User: What surface does this nanobody cover on its target, a DUF2283 domain-containing protein from a Chloroflexota bacterium?

Target: MMLIEYDPEADALYIRLTKDESGHGEVSHTRELDEQRRVDIGEADEVIGVEILWASQGFTLAGLPQRREIGEALNSLGTFASVS

Starting nanobody: QVQLVESGGGLVQAGGSLRLSCAASGRTDSLKAMGWFRQAQGKEREFVATIRWFVGNTYYTNSVKGRFTISRDDATNTVYLQMNSLKPEDTAIYYCAASNKEVRSDSDLGDVADYWGQGTQVTVSS

The predicted pose of the binder on its target:
Amino acid sequence: MMLIEYDPEADALYIRLTKDESGHGEVSHTRELDEQRRVDIGEADEVIGVEILWASQGFTLAGLPQRREIGEALNSLGTFASVS
Amino acid sequence: QVQLVESGGGLVQAGGSLRLSCAASGRTDSLKAMGWFRQAQGKEREFVATIRWFVGNTYYTNSVKGRFTISRDDATNTVYLQMNSLKPEDTAIYYCAASNKEVRSDSDLGDVADYWGQGTQVTVSS
Repeated sequence: MMLIEYDPEADALYIRLTKDESGHGEVSHTRELDEQRRVDIGEADEVIGVEILWASQGFTLAGLPQRREIGEALNSLGTFASVS
Repeated sequence: QVQLVESGGGLVQAGGSLRLSCAASGRTDSLKAMGWFRQAQGKEREFVATIRWFVGNTYYTNSVKGRFTISRDDATNTVYLQMNSLKPEDTAIYYCAASNKEVRSDSDLGDVADYWGQGTQVTVSS
């Protein structure tokens, strides 16, 4: 199950891509795709999650790992616009 | 409005293990992250580990990776630090910290922590 957290004060969206609480979410480093989108990377180069800044202003899913699954999860919530 | 109480410190031989606990009380429903810091005698306080509360991401300083594990228990608003393969250089006062603000997953929490515990001593003898 993909976990999604939105912080309205920071206008930041976090999408956890590892599947459950027993999957380690240990972050080794972070890679910026652009000024708005960051990818957290684990020690085995696995993607832990994605952070989207200024999420209420729109964002694209282009280039994100698990793009289709992220899009489906966001559509289920019905709360965010994305720009492709 | 949040109080943090550490426990579980003590004296342990090198190679041993300890588990620290930090119980949060008060208005804990606004907490976004918790973590552990340590301060050895004569040194600056240093970051050890952070856990983001809702999404569960963890981040560690390099010197403890593979040996320490931060975890949480939502039901009791408690975070733990499981410390394995302890070394004399791990000797320090360990502090729990918490924030109402989101932190980057690779952040040490130190600039944004709103609440701090009083600390618990860990001593690792050779």

Expert: It covers several strands and an adjoining loop, mainly through CDR2 and CDR3. The target offers acidic Glu5, Asp7 and Asp40, basic Arg16 and Arg38, and nonpolar surface at Tyr14 and Val27. Numbering is sequential along each chain, not by an antibody scheme. None of these binders has been made or assayed, so all structures and outcomes are predictions.

User: What does the nanobody swap Asn57Phe do in CDR2?

Expert: Asn57 hydrogen-bonds to target Tyr14 and Arg16 and lies against Tyr14 and Val27. The swap is computed to be unfavorable. No reliable pose emerges, perhaps because the ring is too bulky here.

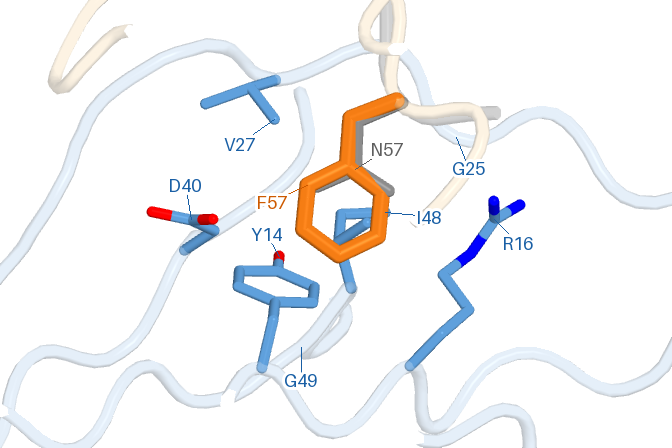
Asn57Phe near target Tyr14, Arg16 and Val27, with the old side chain gray, the new one orange and target residues blue. Only one of the repeated predictions is pictured each time, with dashes for its possible hydrogen bonds; some don't hold up in repeat predictions, and the text doesn't count them.

User: And Asn57Ser together with Tyr59Trp?

Expert: Besides Asn57, this replaces a CDR2 tyrosine resting on target Val27. The pair is computed to be unfavorable. The binder's placement is uncertain, and neither swap can be blamed individually.

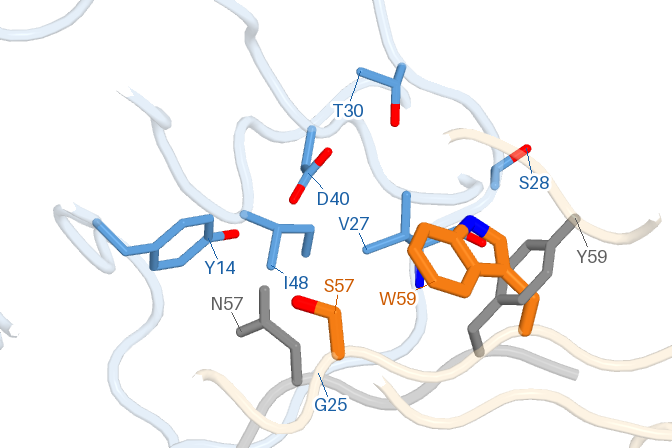
Asn57Ser and Tyr59Trp near target Tyr14, Val27 and Asp40.

User: What about Glu102Leu in CDR3?

Expert: Glu102 touches target Asp7, close to the negative charges of both Asp7 and Glu5. This candidate is computed to be favorable and becomes the incumbent, the best design so far. Leucine packs against both acids, and binder Lys32 gains a salt bridge to Glu5. Relief of charge repulsion is the likely reason.

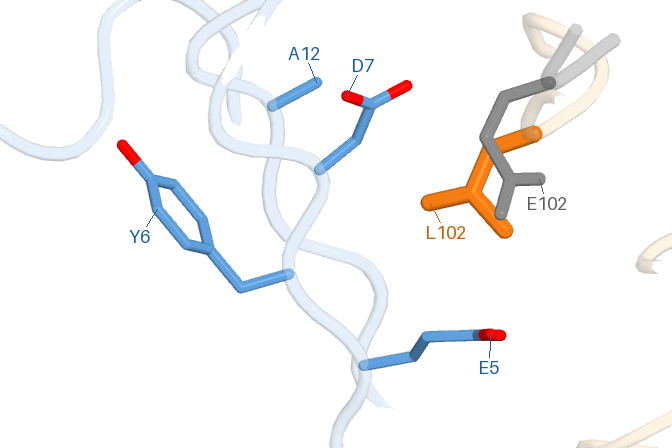
Glu102Leu beside target Glu5, Asp7 and Ala12.

User: How does Asp106Glu compare with that incumbent?

Expert: Asp106, in CDR3, forms a salt bridge with target Arg38. Lengthening it is computed to be unfavorable. Glutamate keeps the charge but finds no lasting partner, though that loss may not be the cause.

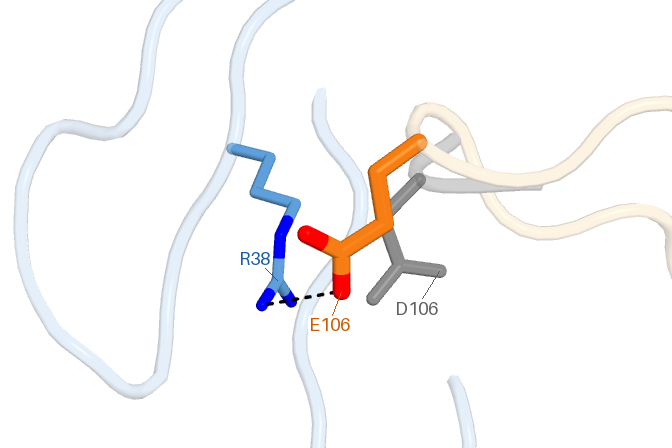
Asp106Glu with target Arg38.

User: And Asn57Val?

Expert: Asn57 still has its hydrogen bonds to target Tyr14 and Arg16. Valine is computed to be favorable and joins Leu102 in the incumbent. It nestles against target Tyr14, Arg16 and Ile48, while binder Thr58 gains a hydrogen bond to the backbone of target Gly25. Compact nonpolar packing apparently outweighs the lost polar bonds.

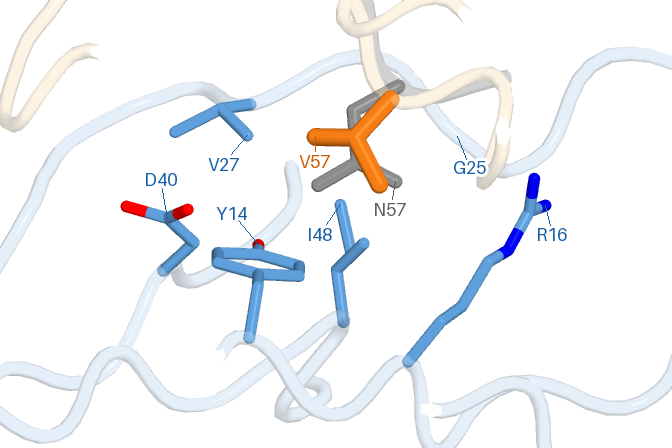
Asn57Val among target Tyr14, Arg16, Val27 and Ile48.

User: What happens with Leu109Tyr?

Expert: Leu109, in CDR3, has no persistent contact with the target. The swap is computed to be favorable and is carried forward. Tyrosine makes no persistent contact either, and binder Arg104 stops touching target Leu53, so the contacts leave the gain unexplained.

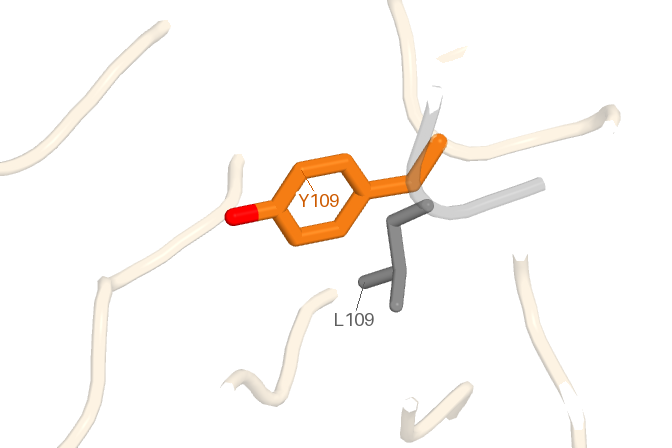
Leu109Tyr, with no target residue near enough to draw.

User: And Asp106Ile?

Expert: This removes the acid paired with target Arg38. It is computed to be neutral, so the incumbent stays. Isoleucine does not engage the target, suggesting that the salt bridge is dispensable.

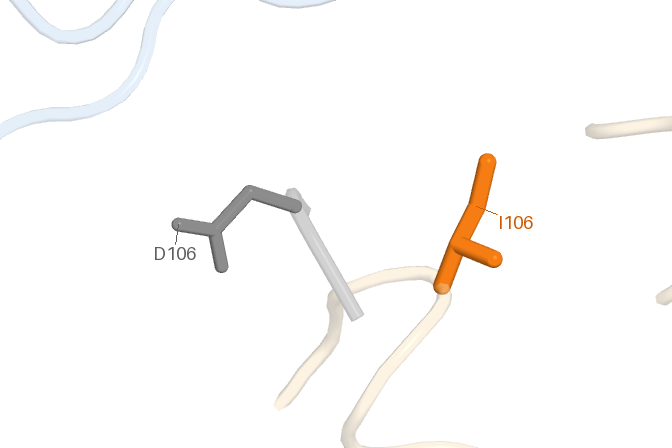
Asp106Ile, with no target residue within drawing range.

User: What does Arg52Tyr do?

Expert: In the incumbent, CDR2's Arg52 lies against target Tyr14 and forms a salt bridge with Glu51. The swap is computed to be strongly unfavorable, leaving no dependable pose. Tyrosine probably cannot replace a long, positive side chain on this acidic surface.

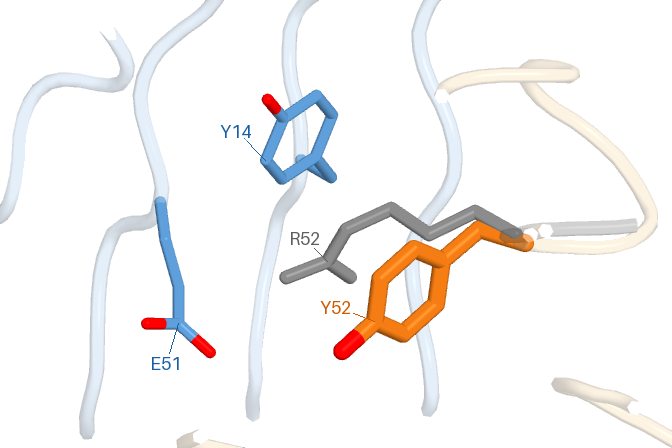
Arg52Tyr near target Tyr14 and Glu51.

User: And Tyr59Phe?

Expert: Tyr59 packs against target Val27 and Asp40 and hydrogen-bonds to Asp40. Removing its hydroxyl is computed to be strongly unfavorable. Phenylalanine keeps the packing, and binder Arg104 gains a salt bridge to target Glu51, but the hydrogen bond disappears. An acid beside the ring probably needs that donor.

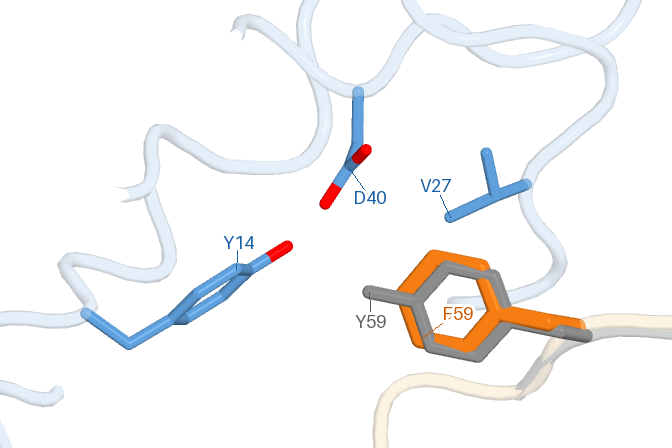
Tyr59Phe beside target Tyr14, Val27 and Asp40.

User: How about Leu102Pro?

Expert: Leu102 now touches target Glu5, Asp7, Ala12 and Tyr14, and its backbone hydrogen-bonds to Asp7. Proline is computed to be unfavorable. Only packing on Asp7 survives, plausibly because proline reaches less far and lacks a backbone NH.

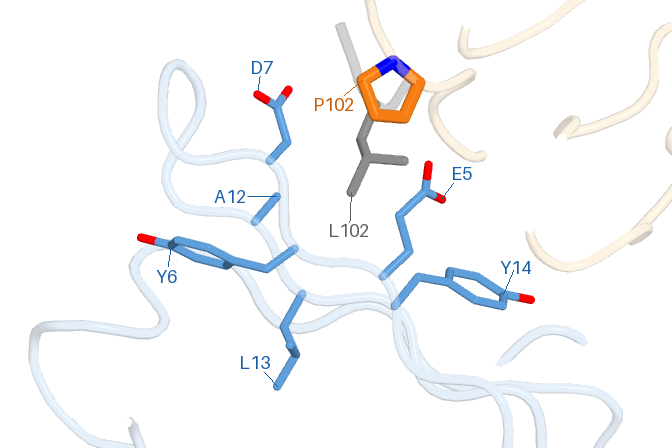
Leu102Pro near target Glu5, Asp7, Ala12 and Tyr14.

User: What about Arg52Phe with Ser105Gly?

Expert: Arg52 holds target Tyr14 and Glu51, while CDR3's Ser105 only grazes target Arg38. Together the swaps are computed to be strongly unfavorable, with no trustworthy pose. Losing the arginine may be enough, as with Arg52Tyr, but glycine's share is unknown.

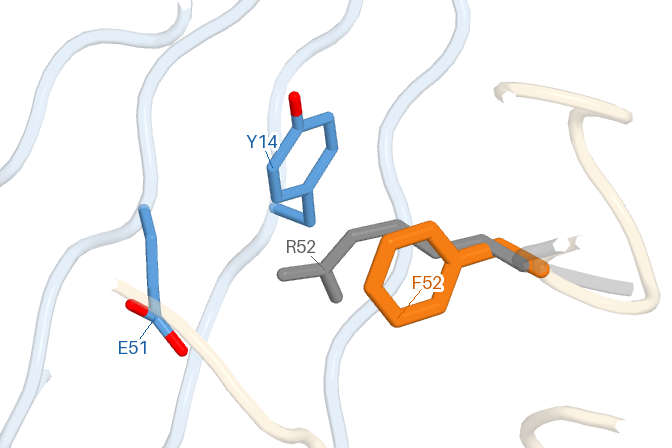
Arg52Phe near target Tyr14 and Glu51.

User: And Asp106Gly?

Expert: Again the salt bridge to target Arg38 is at stake. The change is computed to be neutral and is not kept. Glycine, like isoleucine, has no stable contact, so losing the bridge seems insufficient to explain glutamate's earlier penalty.

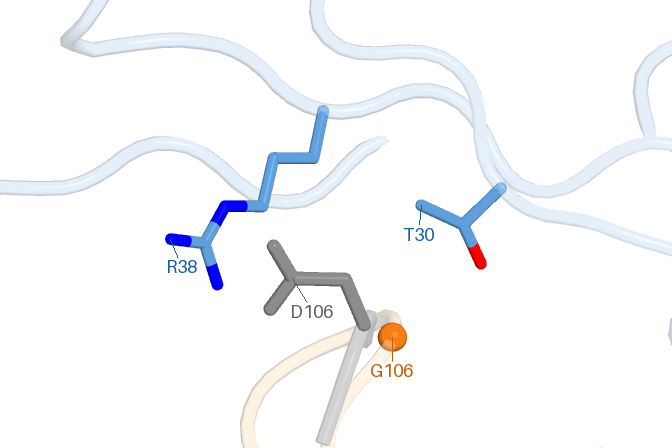
Asp106Gly with target Thr30 and Arg38.

User: What do Phe54Ile and Leu102Tyr do together?

Expert: CDR2's Phe54 rests on target Leu3 and Glu5, and Leu102 spans Glu5, Asp7, Ala12 and Tyr14. This candidate is computed to be favorable and becomes the incumbent. Ile54 keeps only Glu5. Tyr102 covers target Glu5, Asp7, Ala10, Ala12 and Glu51, hydrogen-bonding to Glu51.

Elsewhere, binder Lys32 gains a salt bridge to target Asp7, and Gly56 a backbone hydrogen bond to Arg16, while binder Val55 trades packing on Arg16 for Ile4. Tyrosine's reach and hydroxyl may help, but neither swap is isolated.

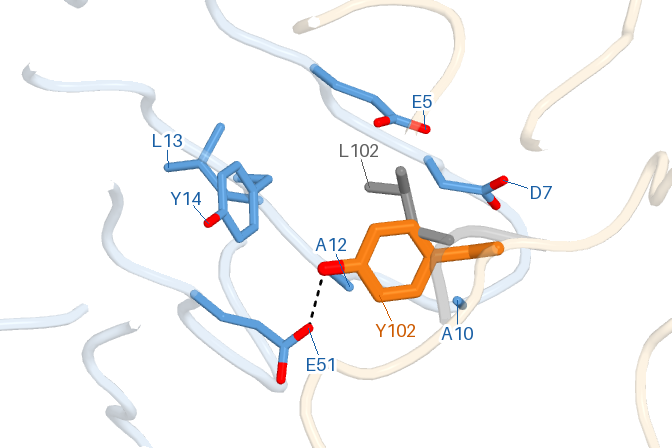
Leu102Tyr among target Glu5, Asp7, Ala10, Ala12 and Glu51.

User: And Ile54Leu?

Expert: Ile54 leans on target Glu5. Its isomer is computed to be neutral, so isoleucine stays. Leucine makes the same contact, suggesting that the exact branching matters little.

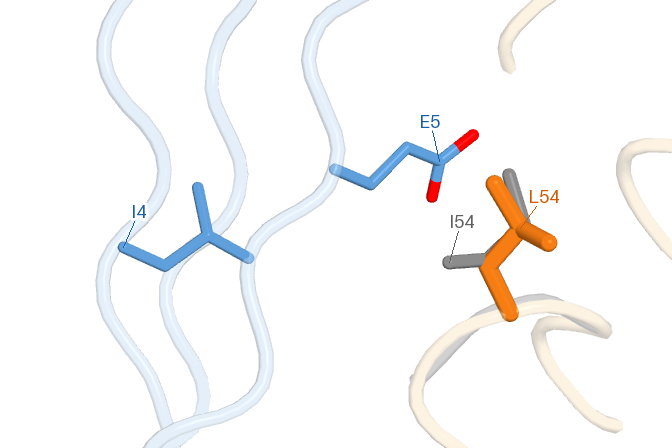
Ile54Leu beside target Ile4 and Glu5.

User: What about Ile54His?

Expert: Starting from that same contact with target Glu5, the swap is computed to be strongly unfavorable. Histidine still touches Glu5, but binder Arg52 switches its salt bridge from target Glu51 to Glu5, and binder Arg104 pairs with Glu51 instead. Binder Val55 loses target Leu3 and Ile4. The polar ring may unsettle the surrounding packing.

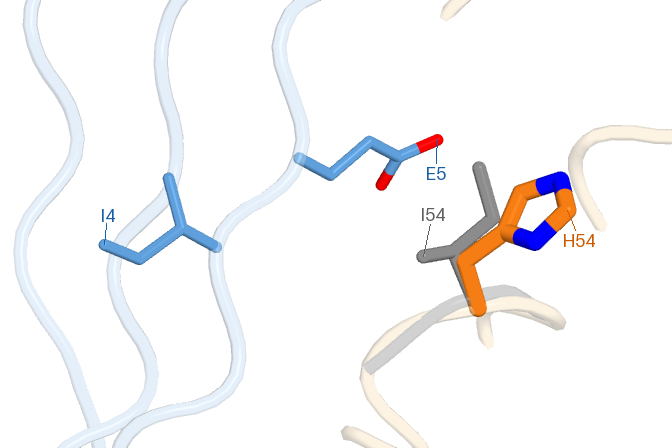
Ile54His beside target Ile4 and Glu5.

User: And Ile54Asp with Ser105Asn?

Expert: Ile54 touches target Glu5, while Ser105 now sits against target Thr30 and hydrogen-bonds to Asp40 and Glu51. The combination is computed to be strongly unfavorable. Asp54 brings negative charge next to Glu5. Asn105 touches target Arg38, Asp40 and Glu51 but keeps only the backbone hydrogen bond to Glu51.

Binder Lys32 loses its bridge to target Asp7, although Arg52 gains one to Glu5 and Tyr102 a backbone bond to Asp7. Repulsion and lost hydrogen bonds could both contribute.

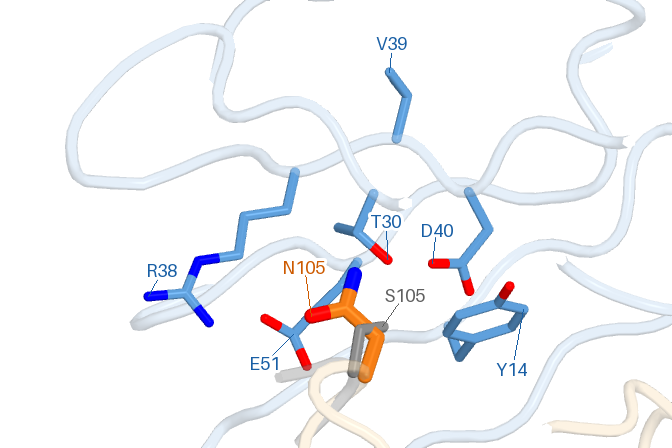
Ser105Asn near target Thr30, Arg38, Asp40 and Glu51.

User: Which design comes out best overall?

Expert: The one carrying Phe54Ile, Asn57Val, Glu102Tyr and Leu109Tyr. It is computed to be strongly favorable relative to the start, and its interface is predicted with confidence.

Final nanobody: QVQLVESGGGLVQAGGSLRLSCAASGRTDSLKAMGWFRQAQGKEREFVATIRWIVGVTYYTNSVKGRFTISRDDATNTVYLQMNSLKPEDTAIYYCAASNKYVRSDSDYGDVADYWGQGTQVTVSS

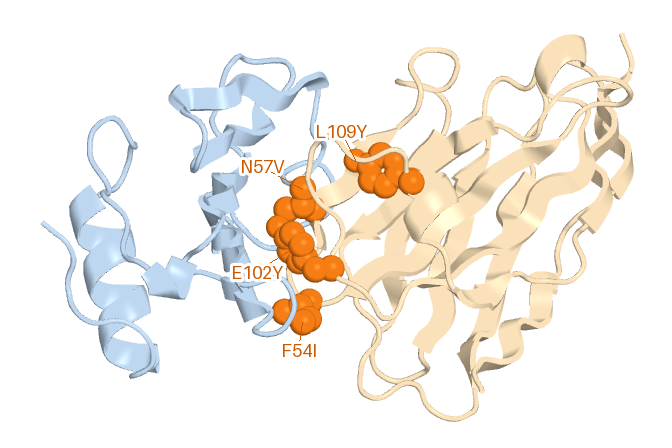
The final complex, with the target pale blue, the binder pale orange and side chains that differ from the start as orange spheres.

User: So what does this target want from a binder?

Expert: The predictions favor meeting its acids with positive charges and hydroxyls: binder Arg52 at target Glu51, and Tyr59 at Asp40. Binder Lys32 and Ser105 make similar contacts, though neither is varied alone. Position 102 suits a sizable uncharged residue, leucine or, alongside Ile54, tyrosine.

They also favor compact valine at 57, against target Tyr14, Arg16 and Ile48, and isoleucine or leucine at 54. Binder Val55, Gly56 and Thr58 supply backbone hydrogen bonds. Tyr109 helps for unclear reasons, while Asp106 appears optional.

The predictions argue against acids near target Glu5 and Asp7 and, on the binder, aromatics at 52, histidine at 54, phenylalanine at 57 or 59, proline at 102 and glutamate at 106.